The surface this nanobody covers on the Bacteroidota antibiotic biosynthesis monooxygenase is mostly helical, with hydrophobic patches set among charged side chains and a stretch of strand and loop along one edge.

The target sequence is: MIRIVKMTFKTEMIDQFIEVFEGAKPKIEALPGCSKVDLIQEINDPRIIMTQSIWESPEALEEYRHSELFKSTWAKTKILFDDKPQAWSLEKIR

The starting nanobody is: QVQLQESGGGLVQAGGSLRLSCTTSGRLDSDFLVSWFRQAPGEEREFVGAIFWSSGSTDYADSVKGRFTISRDNAKNTFYLQMNSLKTEDTAVYYCAALVRRGRDPADWDLYWGQGTQVTVSS

Predicted starting complex, target first:
């Protein structure tokens, strides 16, 4: 399962978000059911940054979303937004 | 309908100490996170530290680690920020906030904010 979270940051907060993510990435990738977490950024608008993560199941993602790791990371990240985030849980169909 | 109220701010000399309190009201779920943030004039709000209600685990920003301690008194629904070895750069409005799950939306953990309390550190 592929998880995409789209975030839009205040321009001056982009570097702070990347720092938060770099601290969290190895811890998230160590969780049961997570294989990879990457950042991808819009090439024309650097304020738009997405996480792309790979989970073995929707249940594994939901356990992460209730974890202390997620809650601490989200609290630090949420104050940096310039727009409401969006998210999708996706299946590869081709 | 979570409400948070900070208290204990004031003027203190560099090297001094101050303890902030955050009293919560309304119903909080057992797995919530209480955080302290601060905002200096002309700057964005920044994370200071957090405590988990159920586990008591804490997390601190590098700039305050070793000087600030967060604790709780569950019987009084009160959380504390003990600030030691204060520096002039610690001058800010300090806010407590609770991270609460609001629903099944993918980004459904929201911060509820107190009104803030001023801390001023003079040299």
């Amino acid at each position: 399962m592929i998880r995409i979270v789209k975030m839009t940051f205040k321009t001056e907060m982009i570097d702070q978000f990347i720092e938060v993510f770099e601290g969290a990435k190895p811890k998230i990738e160590a969780l049961p059911g997570c294989s990879k977490v990457d950042l991808i950024q819009e090439i024309n608008d650097p304020r738009i940054i997405m996480t792309q993560s790979i989970w073995e199941s929707p249940e594994a993602l939901e356990e992460y979303r209730h974890s202390e790791l997620f809650k601490s990371t989200w609290a630090k990240t949420k104050i940096l937004f310039d727009d409401k985030p969006q998210a999708w849980s996706l299946e590869k169909i081709r | 309908q979570v409400q948070l109220q900070e208290s204990g701010g004031g003027l203190v000399q560099a090297g001094g100490s101050l303890r902030l309190s955050c009293t919560t009201s309304g119903r909080l779920d057992s797995d919530f996170l209480v955080s302290w943030f601060r905002q200096a004039p002309g700057e964005e709000r920044e994370f200071v530290g957090a405590i988990f209600w159920s586990s008591g685990s804490t997390d601190y920003a590098d700039s305050v680690k070793g000087r600030f301690t967060i604790s709780r008194d569950n019987a009084k629904n009160t959380f504390y920020l003990q600030m030691n070895s204060l520096k002039t750069e610690d001058t800010a409005v300090y806010y407590c906030a609770a991270l609460v799950r609001r629903g099944r939306d993918p980004a459904d953990w929201d911060l509820y904010w107190g009104q803030g309390t001023q801390v001023t550190v003079s040299s």

Every structure and effect here is predicted by computation, and none has been measured. Residues are numbered sequentially along each chain, without an antibody scheme. Substituted residues always belong to the binder, and the partners they touch to the target. Each step is compared with the working design, the best so far.

We begin with Asp59Tyr, Ala107Tyr, Trp109Asp and Asp110Gln. In CDR2, Asp59 bonds to target Ser72 and Lys76; in CDR3, Ala107 touches Pro85, Trp109 lies against Phe70 and Lys71, and Asp110 pairs with Lys78. The ranking is essentially unchanged, so the starting design stays. The nanobody now docks differently, with Tyr107 against target Val20, Gly23 and Ala24, so the tie says little about the original site.

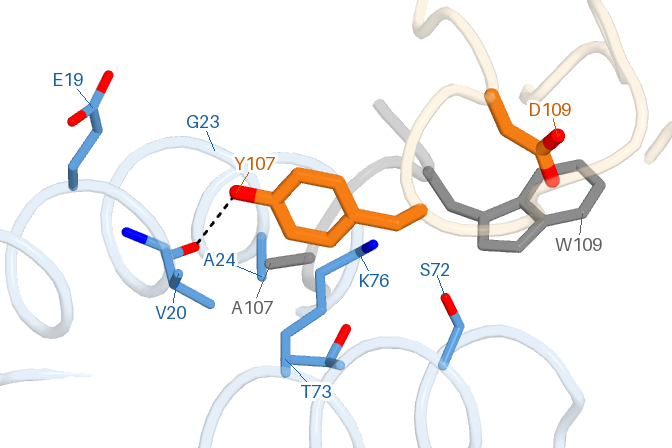
Ala107Tyr and Trp109Asp near target Val20, Ala24 and Lys76, with the old binder laid onto the new pose (old side chains gray, new orange, target blue). These views use one predicted model apiece and draw its polar contacts as dashes; the description keeps to bonds found in a majority of the models.

Ser35Phe enlarges a CDR1 residue that only grazes target Ala75. It is predicted to weaken binding. No reliable pose emerges, possibly because the ring lacks room among its present neighbours.

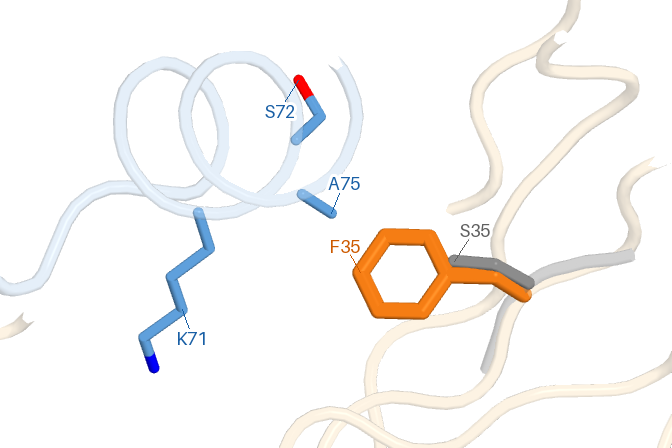
Ser35Phe beside target Lys71, Ser72 and Ala75.

Pro106Asp replaces a CDR3 proline that rests on target Arg3 and bonds through its backbone to Arg65. Predicted binding holds level, and the proline stays. The aspartate forms salt bridges with both arginines, a gain perhaps offset by the cost of stripping water from the charges.

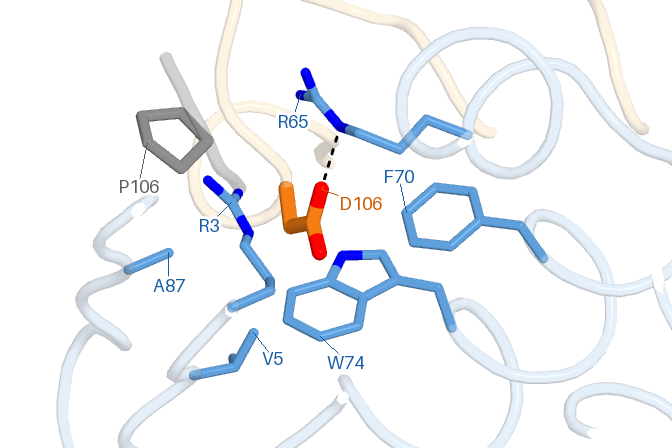
Pro106Asp with target Arg3, Arg65 and Phe70.

Next door, Asp105Trp alters a residue that hardly reaches target Arg65. The variant ranks about the same and is set aside. The tryptophan leans on target Glu62, apparently too peripheral a contact to matter.

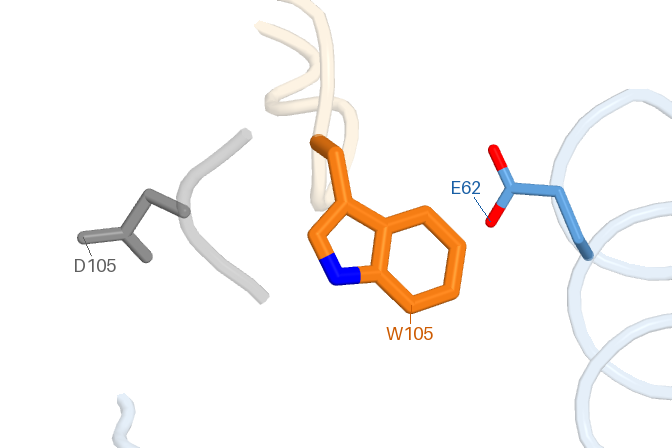
Asp105Trp near target Glu62, with the old binder laid onto the new pose.

Arg101Asn removes a CDR3 arginine that pairs with target Glu62 and hydrogen-bonds to His66, but sits near the positive Arg65. This ranks higher and becomes the working design. Asparagine keeps the His66 bond, and in this version of the loop, relief from repulsion may outweigh the lost salt bridge.

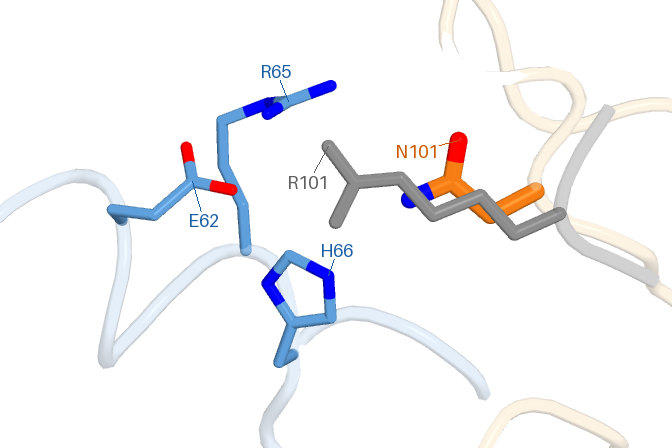
Arg101Asn with target Glu62, Arg65 and His66.

Leu33His, Ser55Arg and Asp59Leu come together. Leu33 in CDR1 touches target Lys71, Ser55 in CDR2 hydrogen-bonds to Glu68, and Asp59 holds Ser72 and Lys76. The variant is predicted to bind far worse. It cannot be placed with confidence; losing the polar CDR2 contacts is a plausible cause, though no substitution is isolated.

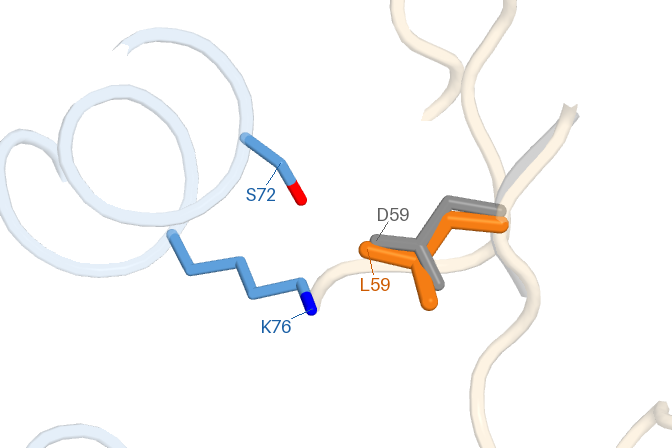
Asp59Leu near target Ser72 and Lys76, with the variant laid onto the earlier pose.

The next step combines Asn101Arg, Pro106Asp and Ala107Pro. Beforehand, Asn101 bonds to target His66, Pro106 contacts Arg3 and Ala87, and Ala107 touches Pro85. The combination is predicted to strengthen binding and is carried forward. The restored Arg101 regains Glu62, the Asp106 backbone bonds to Arg65, and Pro107 settles on Gln86 and Ala87. Since Pro106Asp alone made no difference earlier, the new proline may help by stiffening the loop against the strand, perhaps in concert with the aspartate.

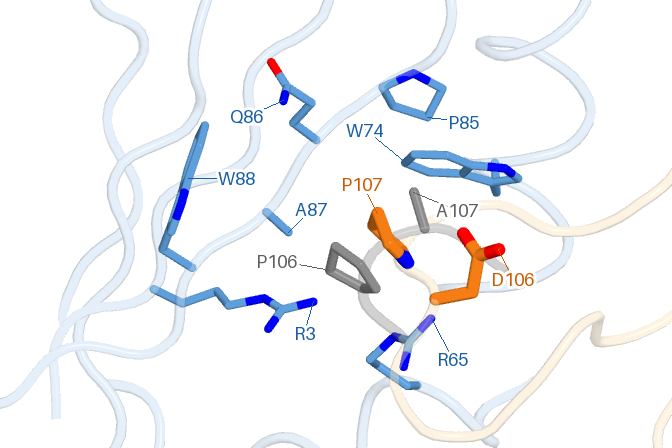
Ala107Pro and Pro106Asp with target Arg3, Arg65, Gln86 and Ala87.

Ser35Phe returns on this background, where the serine still just brushes target Ala75. It ranks lower. The ring does reach target Ser72 and Ala75, so the contacts alone don't explain the loss; crowding with the binder's Leu33 is one possibility.

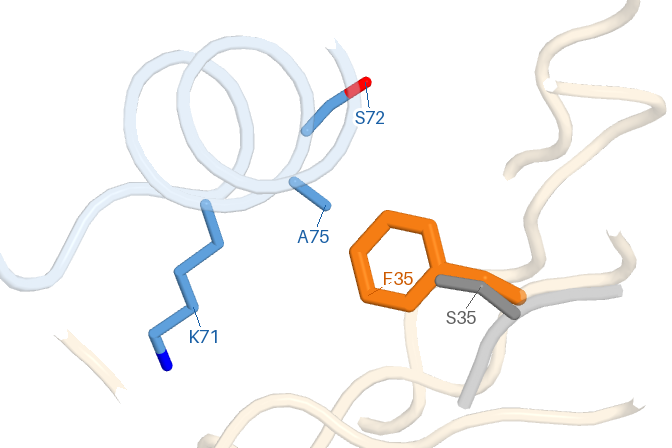
Ser35Phe with target Lys71, Ser72 and Ala75.

Leu33Phe enlarges the residue lying on target Lys71. The result is predicted to bind worse. Phenylalanine keeps Lys71 and adds Ala75, but binder Leu99 loses Lys71 and binder Asp108 loses its bond to Trp74, suggesting that the extra bulk displaces CDR3.

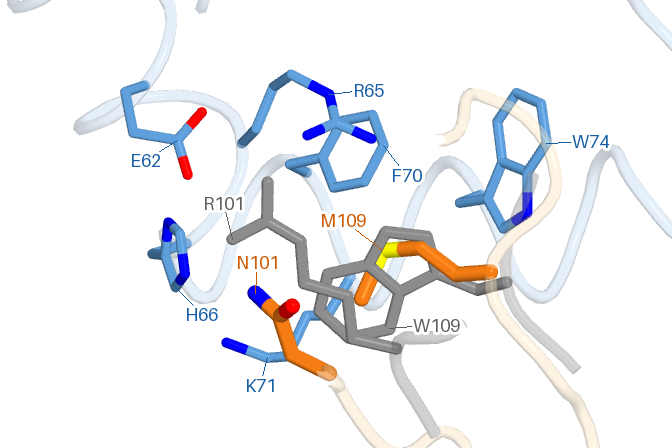
Leu33Phe beside target Lys71, Ser72 and Ala75.

Now come Leu33Ala, Ser35Phe, Ser54Ile and Asp105Glu. Leu33 touches target Lys71 and Ser35 skims Ala75, while Ser54 in CDR2 and Asp105 have no lasting partner. This set ranks higher, and all four enter the working design. Ala33 largely withdraws from Lys71, Phe35 covers Ser72 and Ala75, and binder Asp106 gains salt bridges to Arg3 and Arg65. Shrinking residue 33 probably makes room for the ring that was unfavorable alongside leucine. Ile54 and Glu105 make little or no contact, although indirect contributions cannot be excluded.

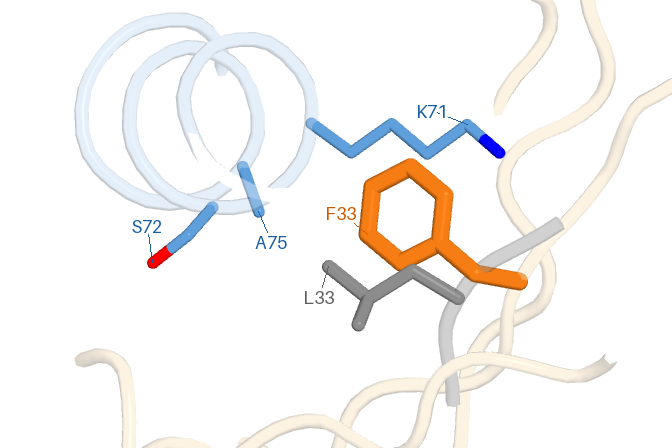
Leu33Phe beside target Lys71, Ser72 and Ala75.



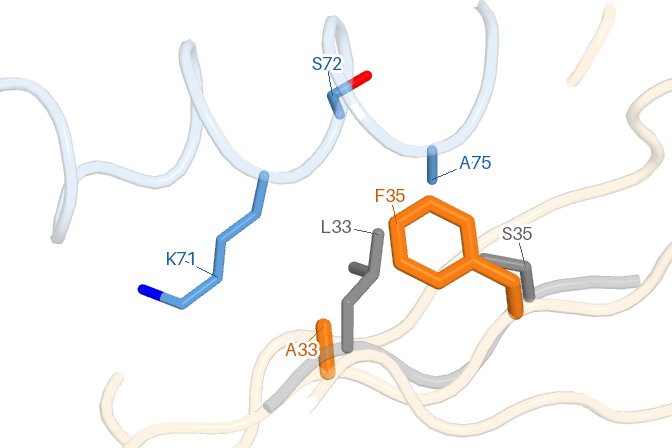
Ser35Phe and Leu33Ala with target Lys71, Ser72 and Ala75.

Ser57Asp changes a CDR2 serine that hydrogen-bonds to target Glu68. The ranking scarcely moves, and serine is retained. Aspartate still touches Glu68 despite their like charges, which solvent may screen.

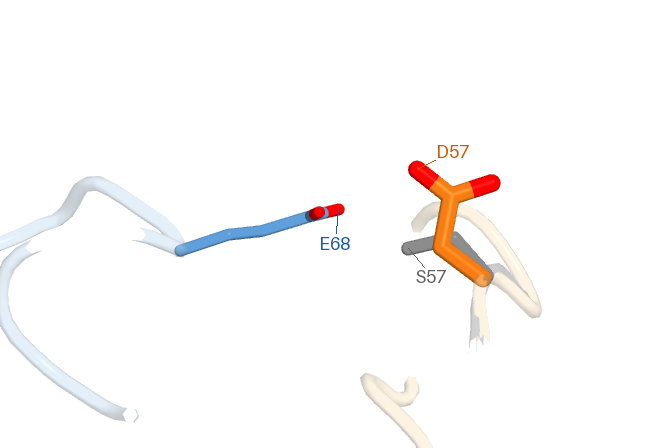
Ser57Asp beside target Glu68.

Phe35Asp, Leu99Glu and Trp109Glu replace residues that cover target Ser72 and Ala75, Lys71, and His66, Phe70 and Lys71, respectively. They are predicted to weaken binding greatly. Glu99 still touches Lys71, but Asp35 hardly reaches Ala75, Glu109 gives up the tryptophan's packing, and binder Asp106 loses its salt bridges. Despite the nearby lysines, this patch seems to want nonpolar bulk.

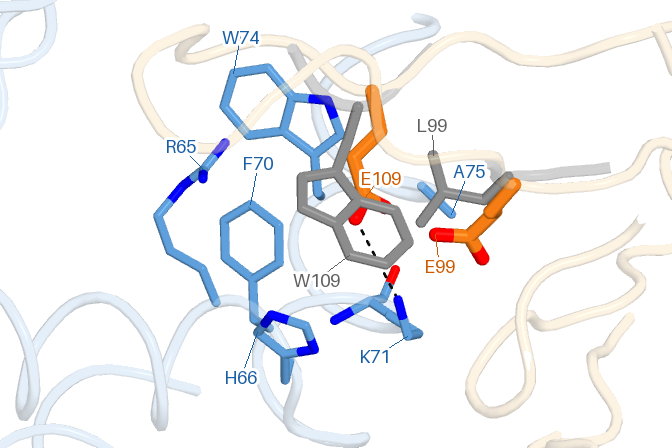
Trp109Glu and Leu99Glu with target His66, Phe70, Lys71 and Trp74.

Another step joins Phe35Ser, Asp106Pro, Pro107Leu and Leu111Asp. Phe35 covers target Ser72 and Ala75, Asp106 pairs with both arginines, Pro107 lies on Trp74 and Pro85 through Ala87, and Leu111 in CDR3 touches Ala75 and Lys78. The variant ranks far lower. Asp111 gains a salt bridge to Lys78, but the arginine pairing goes, Leu107 misses Trp74, and Ala75 loses much of its cover. Those losses together probably outweigh the gain.

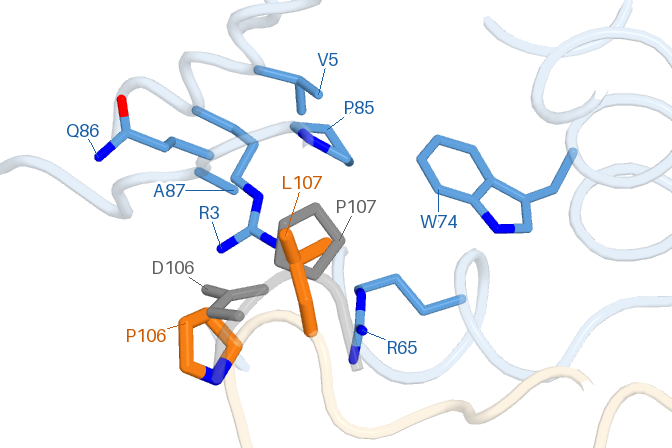
Pro107Leu and Asp106Pro with target Arg3, Arg65, Trp74 and Pro85.

Ser55Arg, Asp59Asn, Glu105Asp and Pro107Val alter, in turn, a hydrogen bond to target Glu68, a salt bridge to Lys76, a glancing contact with Lys84, and packing on Trp74 and Pro85 through Ala87. This design is predicted to bind much worse. The pose shifts, leaving residues 55, 59 and 105 without stable partners and Val107 only skimming the surface. Loosening CDR2 and CDR3 at once may be responsible.

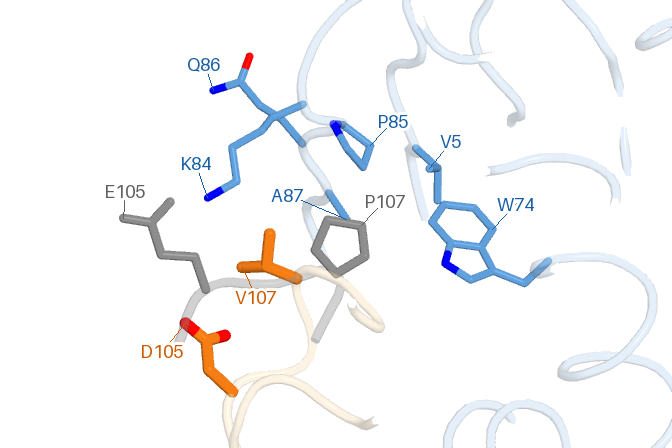
Pro107Val and Glu105Asp with target Trp74, Lys84, Pro85 and Ala87.

Ser55Val, Leu99Gln and Asp106Asn change the partners of target Glu68, Lys71, and Arg3 and Arg65, respectively. The trio ranks much lower. Gln99 bonds to the Lys71 backbone, and Asn106 to Arg3 and Ala87, but these neutral bonds apparently cannot replace the lost salt bridges and the serine's bond to Glu68.

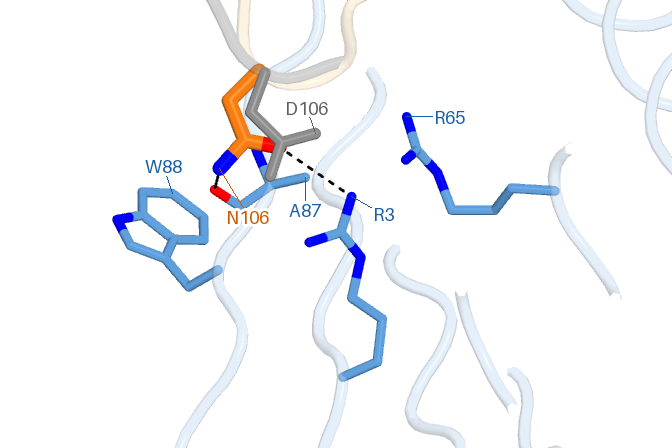
Asp106Asn with target Arg3, Arg65 and Ala87.

The best design overall carries Leu33Ala, Ser35Phe, Ser54Ile, Asp105Glu, Pro106Asp and Ala107Pro. It ranks far higher than the start, with a confidently predicted interface.

Its sequence is: QVQLQESGGGLVQAGGSLRLSCTTSGRLDSDFAVFWFRQAPGEEREFVGAIFWISGSTDYADSVKGRFTISRDNAKNTFYLQMNSLKTEDTAVYYCAALVRRGREDPDWDLYWGQGTQVTVSS

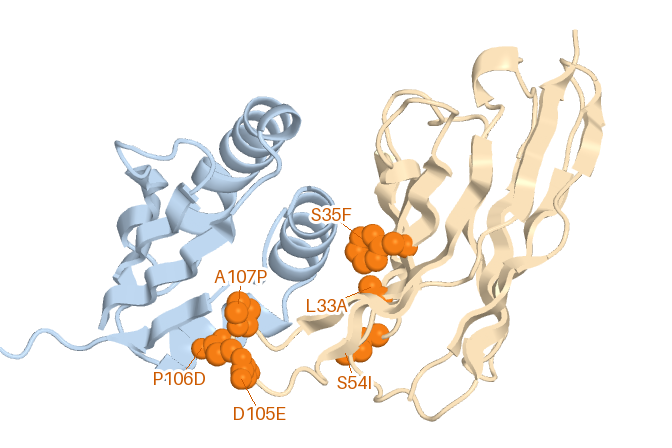
The final complex, with the target pale blue, the binder pale orange and the substituted side chains as orange spheres.

The predictions favor a nonpolar centre: binder Trp109 on target His66, Phe70 and Lys71, Leu99 on Lys71, Phe35 and Leu111 around Ala75, and Pro107 against Trp74 and Pro85 through Ala87. Around it they favor matched polar groups, with binder Asp106 between target Arg3 and Arg65, Asp59 at Lys76, Ser55 at Glu68, and a hydrogen-bonding residue at 101 for His66. Binder positions 57 and 105 look tolerant. Much of this rests on combined substitutions, but the designs that rank highest avoid acids in the centre, preserve the surrounding salt bridges, and pair a ring at binder position 35 with a small side chain at 33.